Interviewer: A glutamine sits in a loop of this aspartyl protease, and three of the minibinder's aromatic rings gather around it.

The protease target is: MKQIKSLSDKRLIVECTVNGKPAHFLIDTGASVALIAEDKVKKYGLIKGRRFPGTIVGAGGEMKDVYYCNTFANLEGKDISQFLIADISGVRSSIKRETGLEILGIISLPQMKFVGIQIDANDNLIILE

The starting binder is: LKKEPGLDLSNLEVKLDKGIFKYEFDDFYWVSFIATTKTGFPLFAQWVSPKDSTSNTHIAELSAYKNMKPVLRFEDAEVEILSKDLVRIRV

A model of the two together, with the target as the first chain:
């Protein structure tokens, strides 16, 4: 069991490794789909797959131009998969404004359940099982 | 065909680390797994399955990795679900 202090006291943000580079991810229990920023594909060497064949509905309606992601994020030895690559510039700007941190992506509730991530909100911790 | 020494995906049974990850949408499942071959190659496969499908065989995007870098990638890998933690891969 590992405990990870969030990088912000305003939002749960953790550092992962993506292709050997540090990257910040928002831990978001309200997100149903995990996402990685499309405009960061080149910088992080993301493996962008074919267009996702399903329909994804976000806060602003149907998401367009969503792709499979074949790149993992590693959080303290745990490989996190099943991201989609999409335009998340709106969320990234909002998080940057609120926390001062630039995030690469969002870790969703289903991923947390699959990987075994718990939250301690009082101490601002992410707990890995 | 693409080749990597020590990695033969033409007919490979592989045991899964955490089983199959199944994410539910309204009309379909987004499904994936992570596995490691006996020769130490991580595999990641993912596909979409209609909720009314009765097939245990799926066409997946599959990647194999070495040193955290992809060494093989297939858009149309055949994946057969043999059990909750065992699959067969054919490319």
């Amino acid at each position: 069991m590992k405990q990870i202090k969030s990088l912000s006291d305003k939002r749960l943000i953790v550092e992962c490794t993506v292709n050997g580079k540090p990257a910040h991810f928002l831990i978001d229990t309200g997100a149903s789909v995990a996402l990685i920023a499309e405009d960061k594909v080149k910088k992080y060497g993301l493996i962008k797959g074919r267009r996702f064949p399903g329909t994804i509905v976000g806060a602003g309606g149907e998401m367009k131009d969503v792709y499979y992601c074949n790149t993992f994020a590693n959080l303290e030895g745990k490989d996190i998969s099943q991201f989609l690559i999409a335009d998340i510039s709106g969320v990234r700007s909002s998080i940057k404004r609120e926390t001062g941190l630039e995030i690469l992506g969002i870790i969703s509730l289903p991923q947390m359940k699959f990987v075994g991530i718990q939250i301690d909100a009082n101490d601002n911790l992410i707990i890995l099982e | 065909l693409k080749k990597e020494p020590g990695l033969d995906l033409s007919n490979l049974e592989v045991k899964l680390d955490k089983g199959i990850f199944k994410y539910e949408f309204d009309d379909f499942y987004w499904v994936s797994f992570i596995a490691t071959t006996k020769t130490g190659f991580p595999l990641f496969a993912q596909w979409v399955s209609p909720k009314d499908s009765t097939s245990n065989t799926h066409i997946a995007e599959l990647s194999a990795y070495k040193n955290m870098k992809p060494v093989l990638r297939f858009e149309d890998a055949e994946v057969e679900i043999l059990s909750k933690d065992l699959v067969r891969i054919r490319v």

What surrounds that glutamine?

Designer: It is target Gln82, and the binder's strands also cover the loops bearing target Phe52, Tyr68 and Phe72, and a helix bearing Phe114. Every structure and binding effect here is computed, not measured. Each trial is compared with the parent sequence, the best design so far.

Interviewer: What does V48Y do in binder strand 4?

Designer: It is predicted to weaken binding greatly. Tyrosine keeps valine's contact with target Pro53 but adds none, and binder Tyr23 stops packing against target Val33. The ring may be too bulky here.

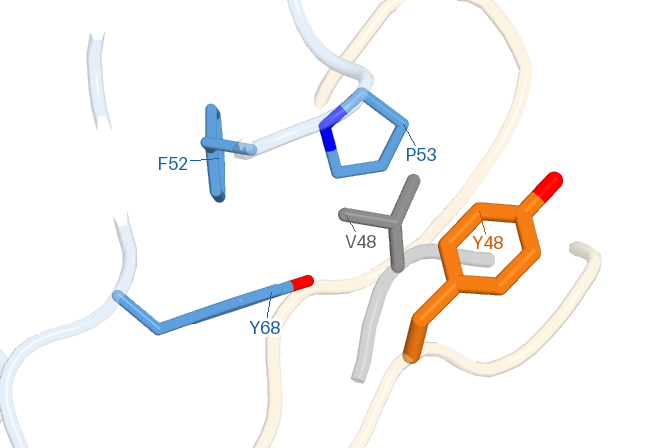
V48Y near target Phe52, Pro53 and Tyr68, with the old side chain gray, the new one orange and target residues blue. These views use one predicted model apiece and draw its polar contacts as dashes; the text counts only contacts that most of the models share.

Interviewer: And K18I, in a loop?

Designer: Predicted affinity holds steady, so Lys18 stays. Isoleucine gives up a hydrogen bond to the backbone of target Phe114 but touches Val115 as well as Phe114, perhaps an even trade.

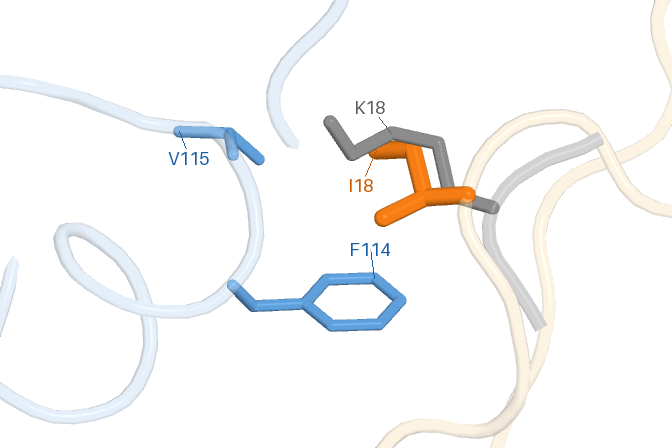
K18I beside target Phe114 and Val115.

Interviewer: What about F21H in strand 2?

Designer: It is about as likely to bind, by the model. Binder Phe21 lies against target Gln82, Pro110, Gln111 and Phe114. Histidine keeps Phe114 and hydrogen-bonds to Gln82, which may offset the lost packing. The parent sequence stands.

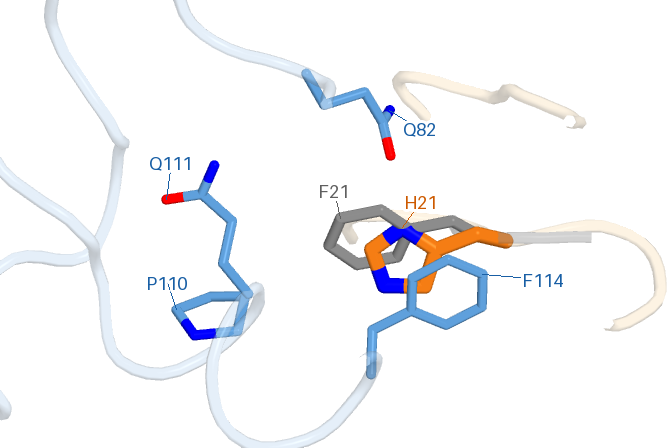
F21H among target Gln82, Pro110, Gln111 and Phe114.

Interviewer: How does F21Y/F44S/Q46W fare?

Designer: It is expected to reduce affinity. Binder Tyr21 loses target Gln111. In strand 4, Ser44 replaces broad aromatic packing with hydrogen bonds to target Asn70 and Ser81, while Trp46 stays on target Tyr68 but loses glutamine's bond to the Cys69 backbone. No single swap can be blamed.

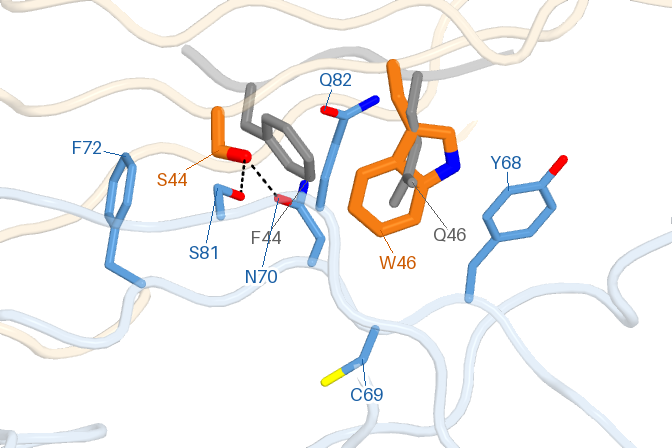
F44S/Q46W with target Tyr68, Cys69, Asn70, Phe72 and Ser81.

Interviewer: And R73F in strand 6?

Designer: Predicted affinity increases, and the swap enters the parent sequence. Arginine rests against target Ile47; phenylalanine reaches Asn70 too, and a nonpolar ring plausibly suits the isoleucine better. Elsewhere, binder Ser63 gains a hydrogen bond to the target's Asn70 backbone, and binder Asp76 a salt bridge to target Arg50.

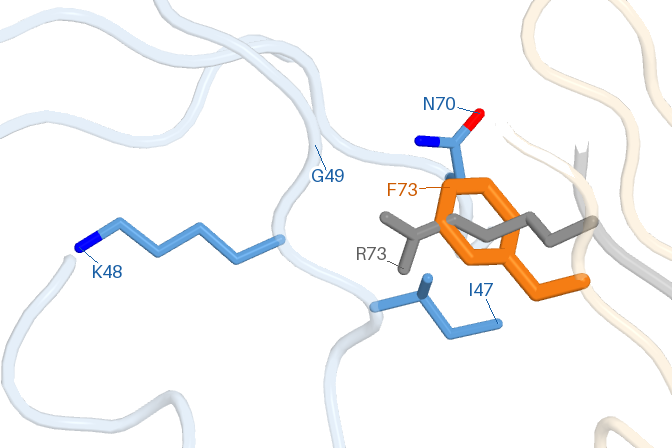
R73F near target Ile47 and Asn70.

Interviewer: What does E61D do in strand 5?

Designer: It is predicted to diminish binding. Binder Glu61 lies along target Gly49, Arg50 and Tyr68, hydrogen-bonding to Asn70 and the Arg50 backbone. Aspartate forms a salt bridge with Arg50 but loses both hydrogen bonds. With the charge unchanged, reach seems to matter.

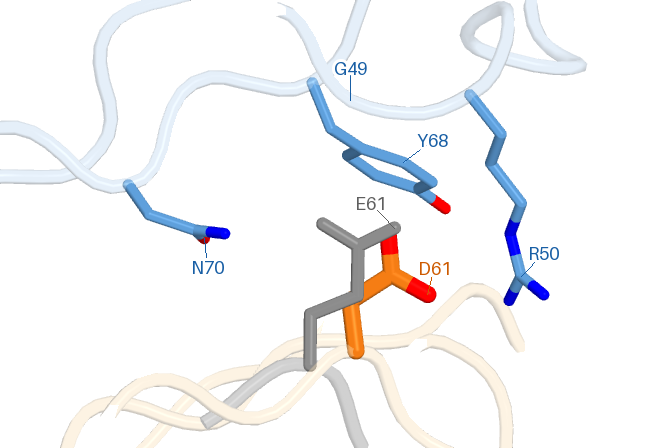
E61D with target Gly49, Arg50, Tyr68 and Asn70.

Interviewer: What about F25E/S32L?

Designer: That variant is far less likely to bind, by the model, and cannot be placed reliably on the target. In the parent sequence, loop residue Phe25 covers target Phe52, Gly54 and Ile56, and binder Ser32 in strand 3 hydrogen-bonds to target Gln82. A charge on a greasy patch, the loss of a hydroxyl, or both could be responsible.

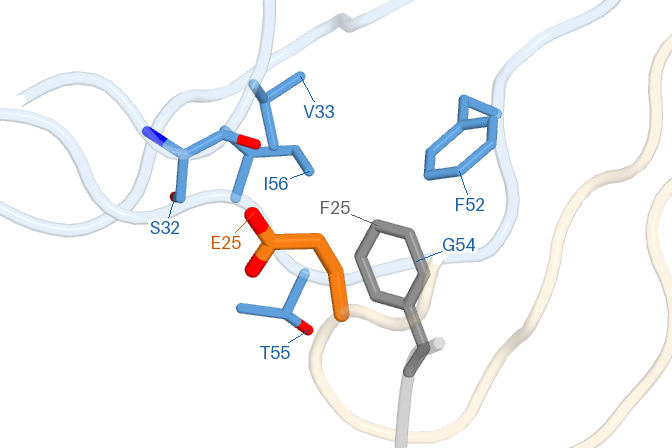
F25E, laid onto the earlier design's pose, near target Phe52, Gly54 and Ile56.

Interviewer: And F21V/W30I?

Designer: Predicted affinity decreases sharply, and the new contacts are too uncertain to describe. Binder Trp30, in strand 3, spans target Phe52, Gln82, Phe83 and Leu84, while Phe21 meets the target helix. Smaller branched side chains probably cannot fill that space, though their effects are not separated.

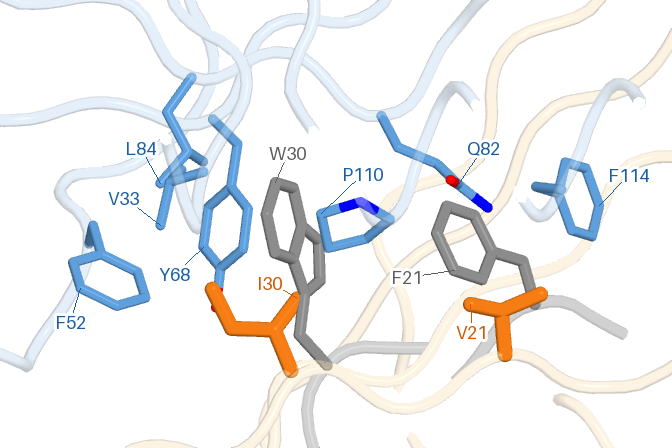
F21V/W30I with target Phe52, Gln82, Leu84, Pro110 and Phe114.

Interviewer: How does W30Y compare?

Designer: It is predicted to weaken binding. Tyrosine keeps target Phe52 and Gln82 and picks up Tyr68, but loses Phe83, Leu84 and a backbone hydrogen bond to Gln82. Tryptophan's broader ring system appears to fit better.

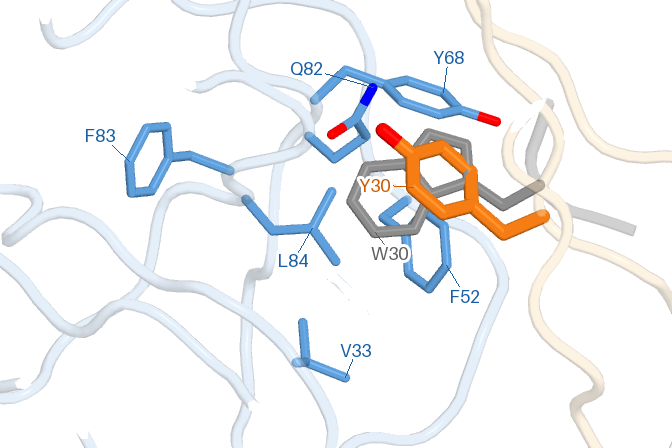
W30Y among target Phe52, Tyr68, Gln82, Phe83 and Leu84.

Interviewer: What does the loop swap I20L do?

Designer: Expected affinity is essentially unchanged, and Ile20 remains. Either side chain only grazes target Phe114, so there seems little to gain or lose.

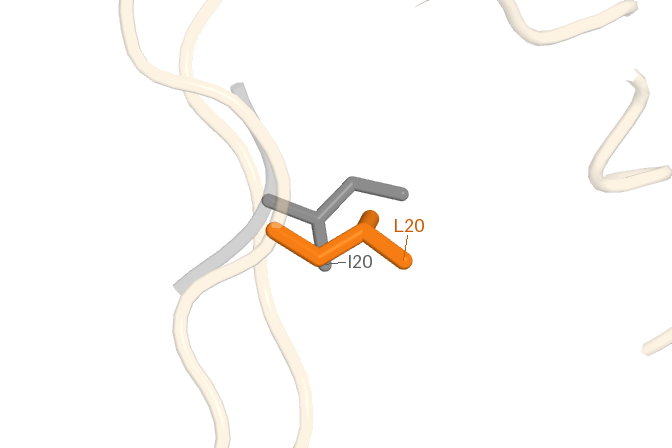
I20L, with no target residue close enough to draw.

Interviewer: And Y23Q/Y65F, in strands 2 and 5?

Designer: The pair is expected to enhance affinity, and both are carried forward. Binder Tyr23 hydrogen-bonds to target Ser32; glutamine bonds to Gln82 instead and still touches Pro110. Binder Phe65 lacks tyrosine's bond to the target's Asn70 backbone but nestles against Thr71 as well as Phe72. Binder Glu61 also gains a salt bridge to target Arg50. Either swap, or both, could supply the benefit.

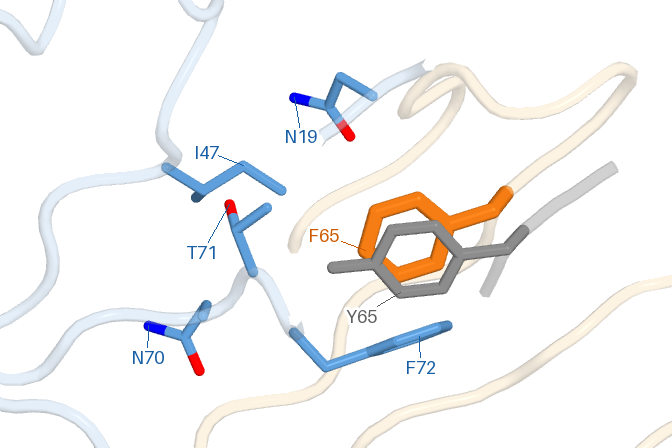
Y65F beside target Asn70, Thr71 and Phe72.

Interviewer: What about D17E, in a loop?

Designer: Predicted binding stays about level. Binder Asp17 sits near the like charge of target Asp79, while glutamate makes no lasting contact with the target.

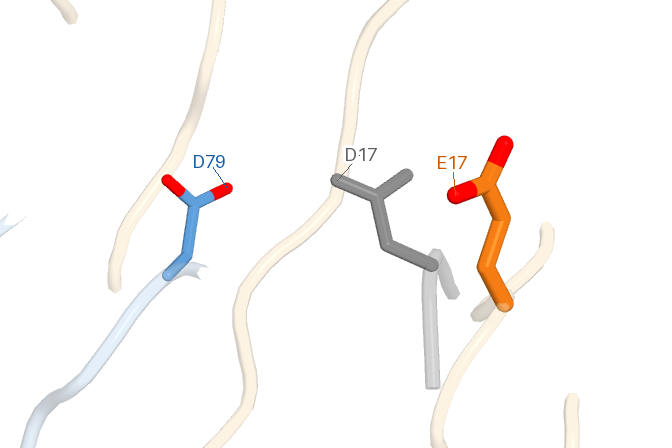
D17E near target Asp79.

Interviewer: And D17H?

Designer: Again, predicted affinity hardly moves. Histidine removes the negative charge and merely brushes target Asp79. Together these trials suggest the repulsion costs little, and Asp17 stays.

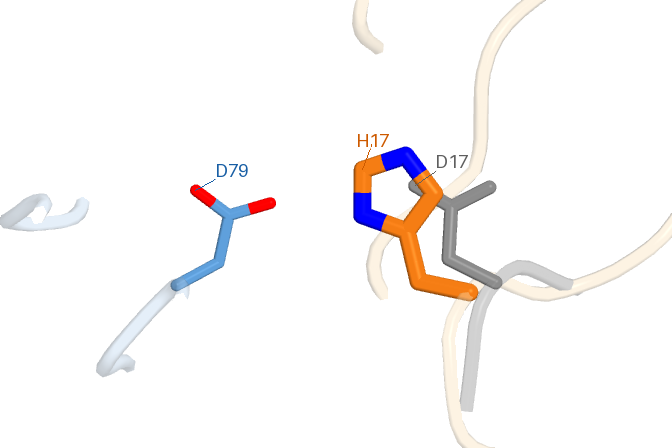
D17H near target Asp79.

Interviewer: How does W30M/E61S/F65M fare?

Designer: It is predicted to diminish binding severely. Binder Met30 loses target Tyr68 and Phe83. Ser61 keeps a hydrogen bond to target Asn70 but lets go of Gly49, Arg50 and Tyr68, and Met65 holds target Phe72 without Thr71. Several patches thin out together, so the cost cannot be assigned to one swap.

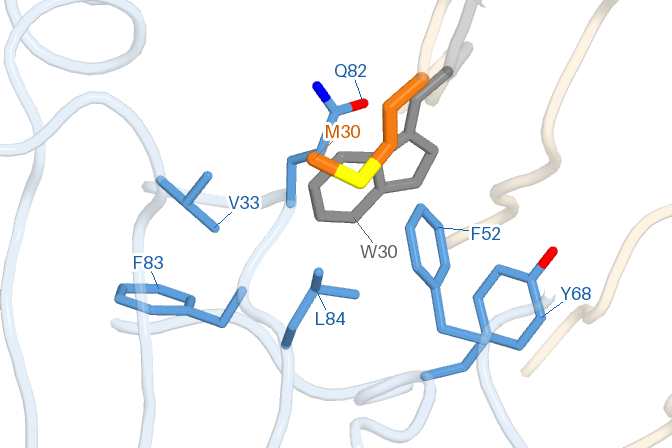
W30M among target Phe52, Tyr68, Gln82, Phe83 and Leu84.

Interviewer: And K18E/I34M/F44A?

Designer: It is about equally likely to bind, by the model, so the parent sequence is unchanged. Binder Glu18 trades target Val115 for a salt bridge with Lys78, and Met34 in strand 3 adds target Ile80. Ala44 loses the ring's packing against target Asn70 and Ser81, but bonds to Asn70 through its backbone. Gains and losses may cancel.

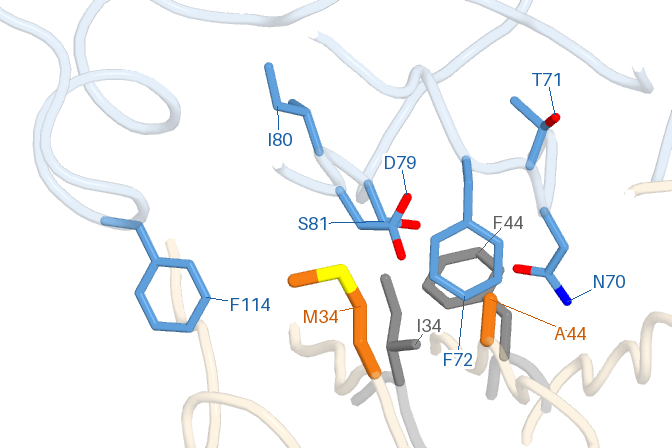
I34M/F44A with target Asn70, Phe72, Asp79, Ile80 and Ser81.

Interviewer: What about V31L/P42K/M68G?

Designer: It is predicted to boost binding, and all three swaps are kept. In strand 4, Lys42 retains proline's contact with target Phe72 and adds a salt bridge to Asp79. Leu31 in strand 3, like valine, only skims target Gln82. In a binder loop, Gly68 gives up methionine's packing against target Thr17 and Gly20. Binder Glu75 also gains a salt bridge to target Arg50. The new charge pairs are a plausible explanation, but no swap is tested alone.

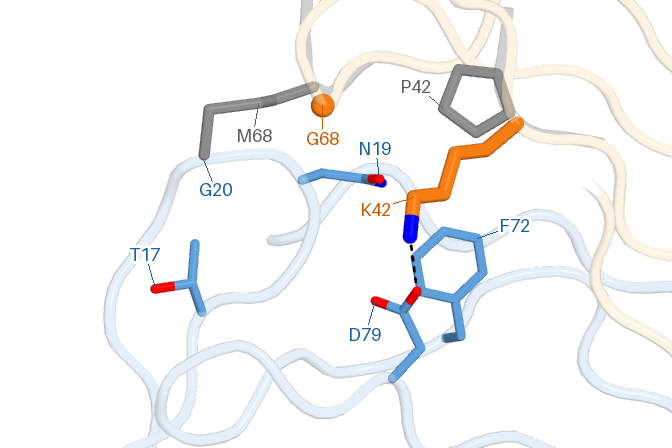
P42K/M68G with target Thr17, Asn19, Gly20, Phe72 and Asp79.

Interviewer: Which design comes out best overall?

Designer: The one carrying Y23Q/V31L/P42K/Y65F/M68G/R73F. By the model, it is far more likely to bind than the start, and its interface is confidently predicted.

Its sequence is: LKKEPGLDLSNLEVKLDKGIFKQEFDDFYWLSFIATTKTGFKLFAQWVSPKDSTSNTHIAELSAFKNGKPVLFFEDAEVEILSKDLVRIRV

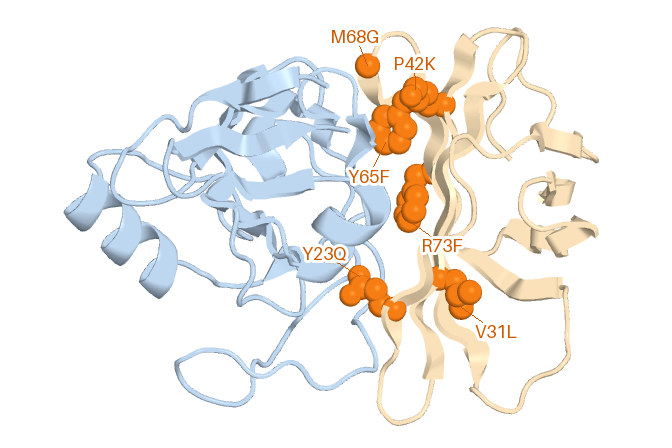
The final complex, with the target pale blue, the binder pale orange and side chains that differ from the start as orange spheres.

Interviewer: So what does this target want from a binder?

Designer: The predictions favor a broad aromatic at binder position 30, tryptophan over tyrosine, against target Phe52, Gln82 and Leu84. They favor glutamate at 61, long enough to engage target Arg50 and Asn70, phenylalanine at 73 against target Ile47, and compact valine at 48 beside target Pro53.

Combined swaps lend less direct support to binder Phe25 on the target's Phe52 and Ile56, Gln23 and Ser32 bonding to target Gln82, Phe65 on target Phe72, and Lys42 opposite target Asp79. Binder positions 17, 18 and 20 tolerate the swaps tried, and 21 accepts histidine.

The predictions argue against a bulky ring at 48, a shorter side chain at 61, a smaller one at 30, and a charge at 25 combined with leucine at 32.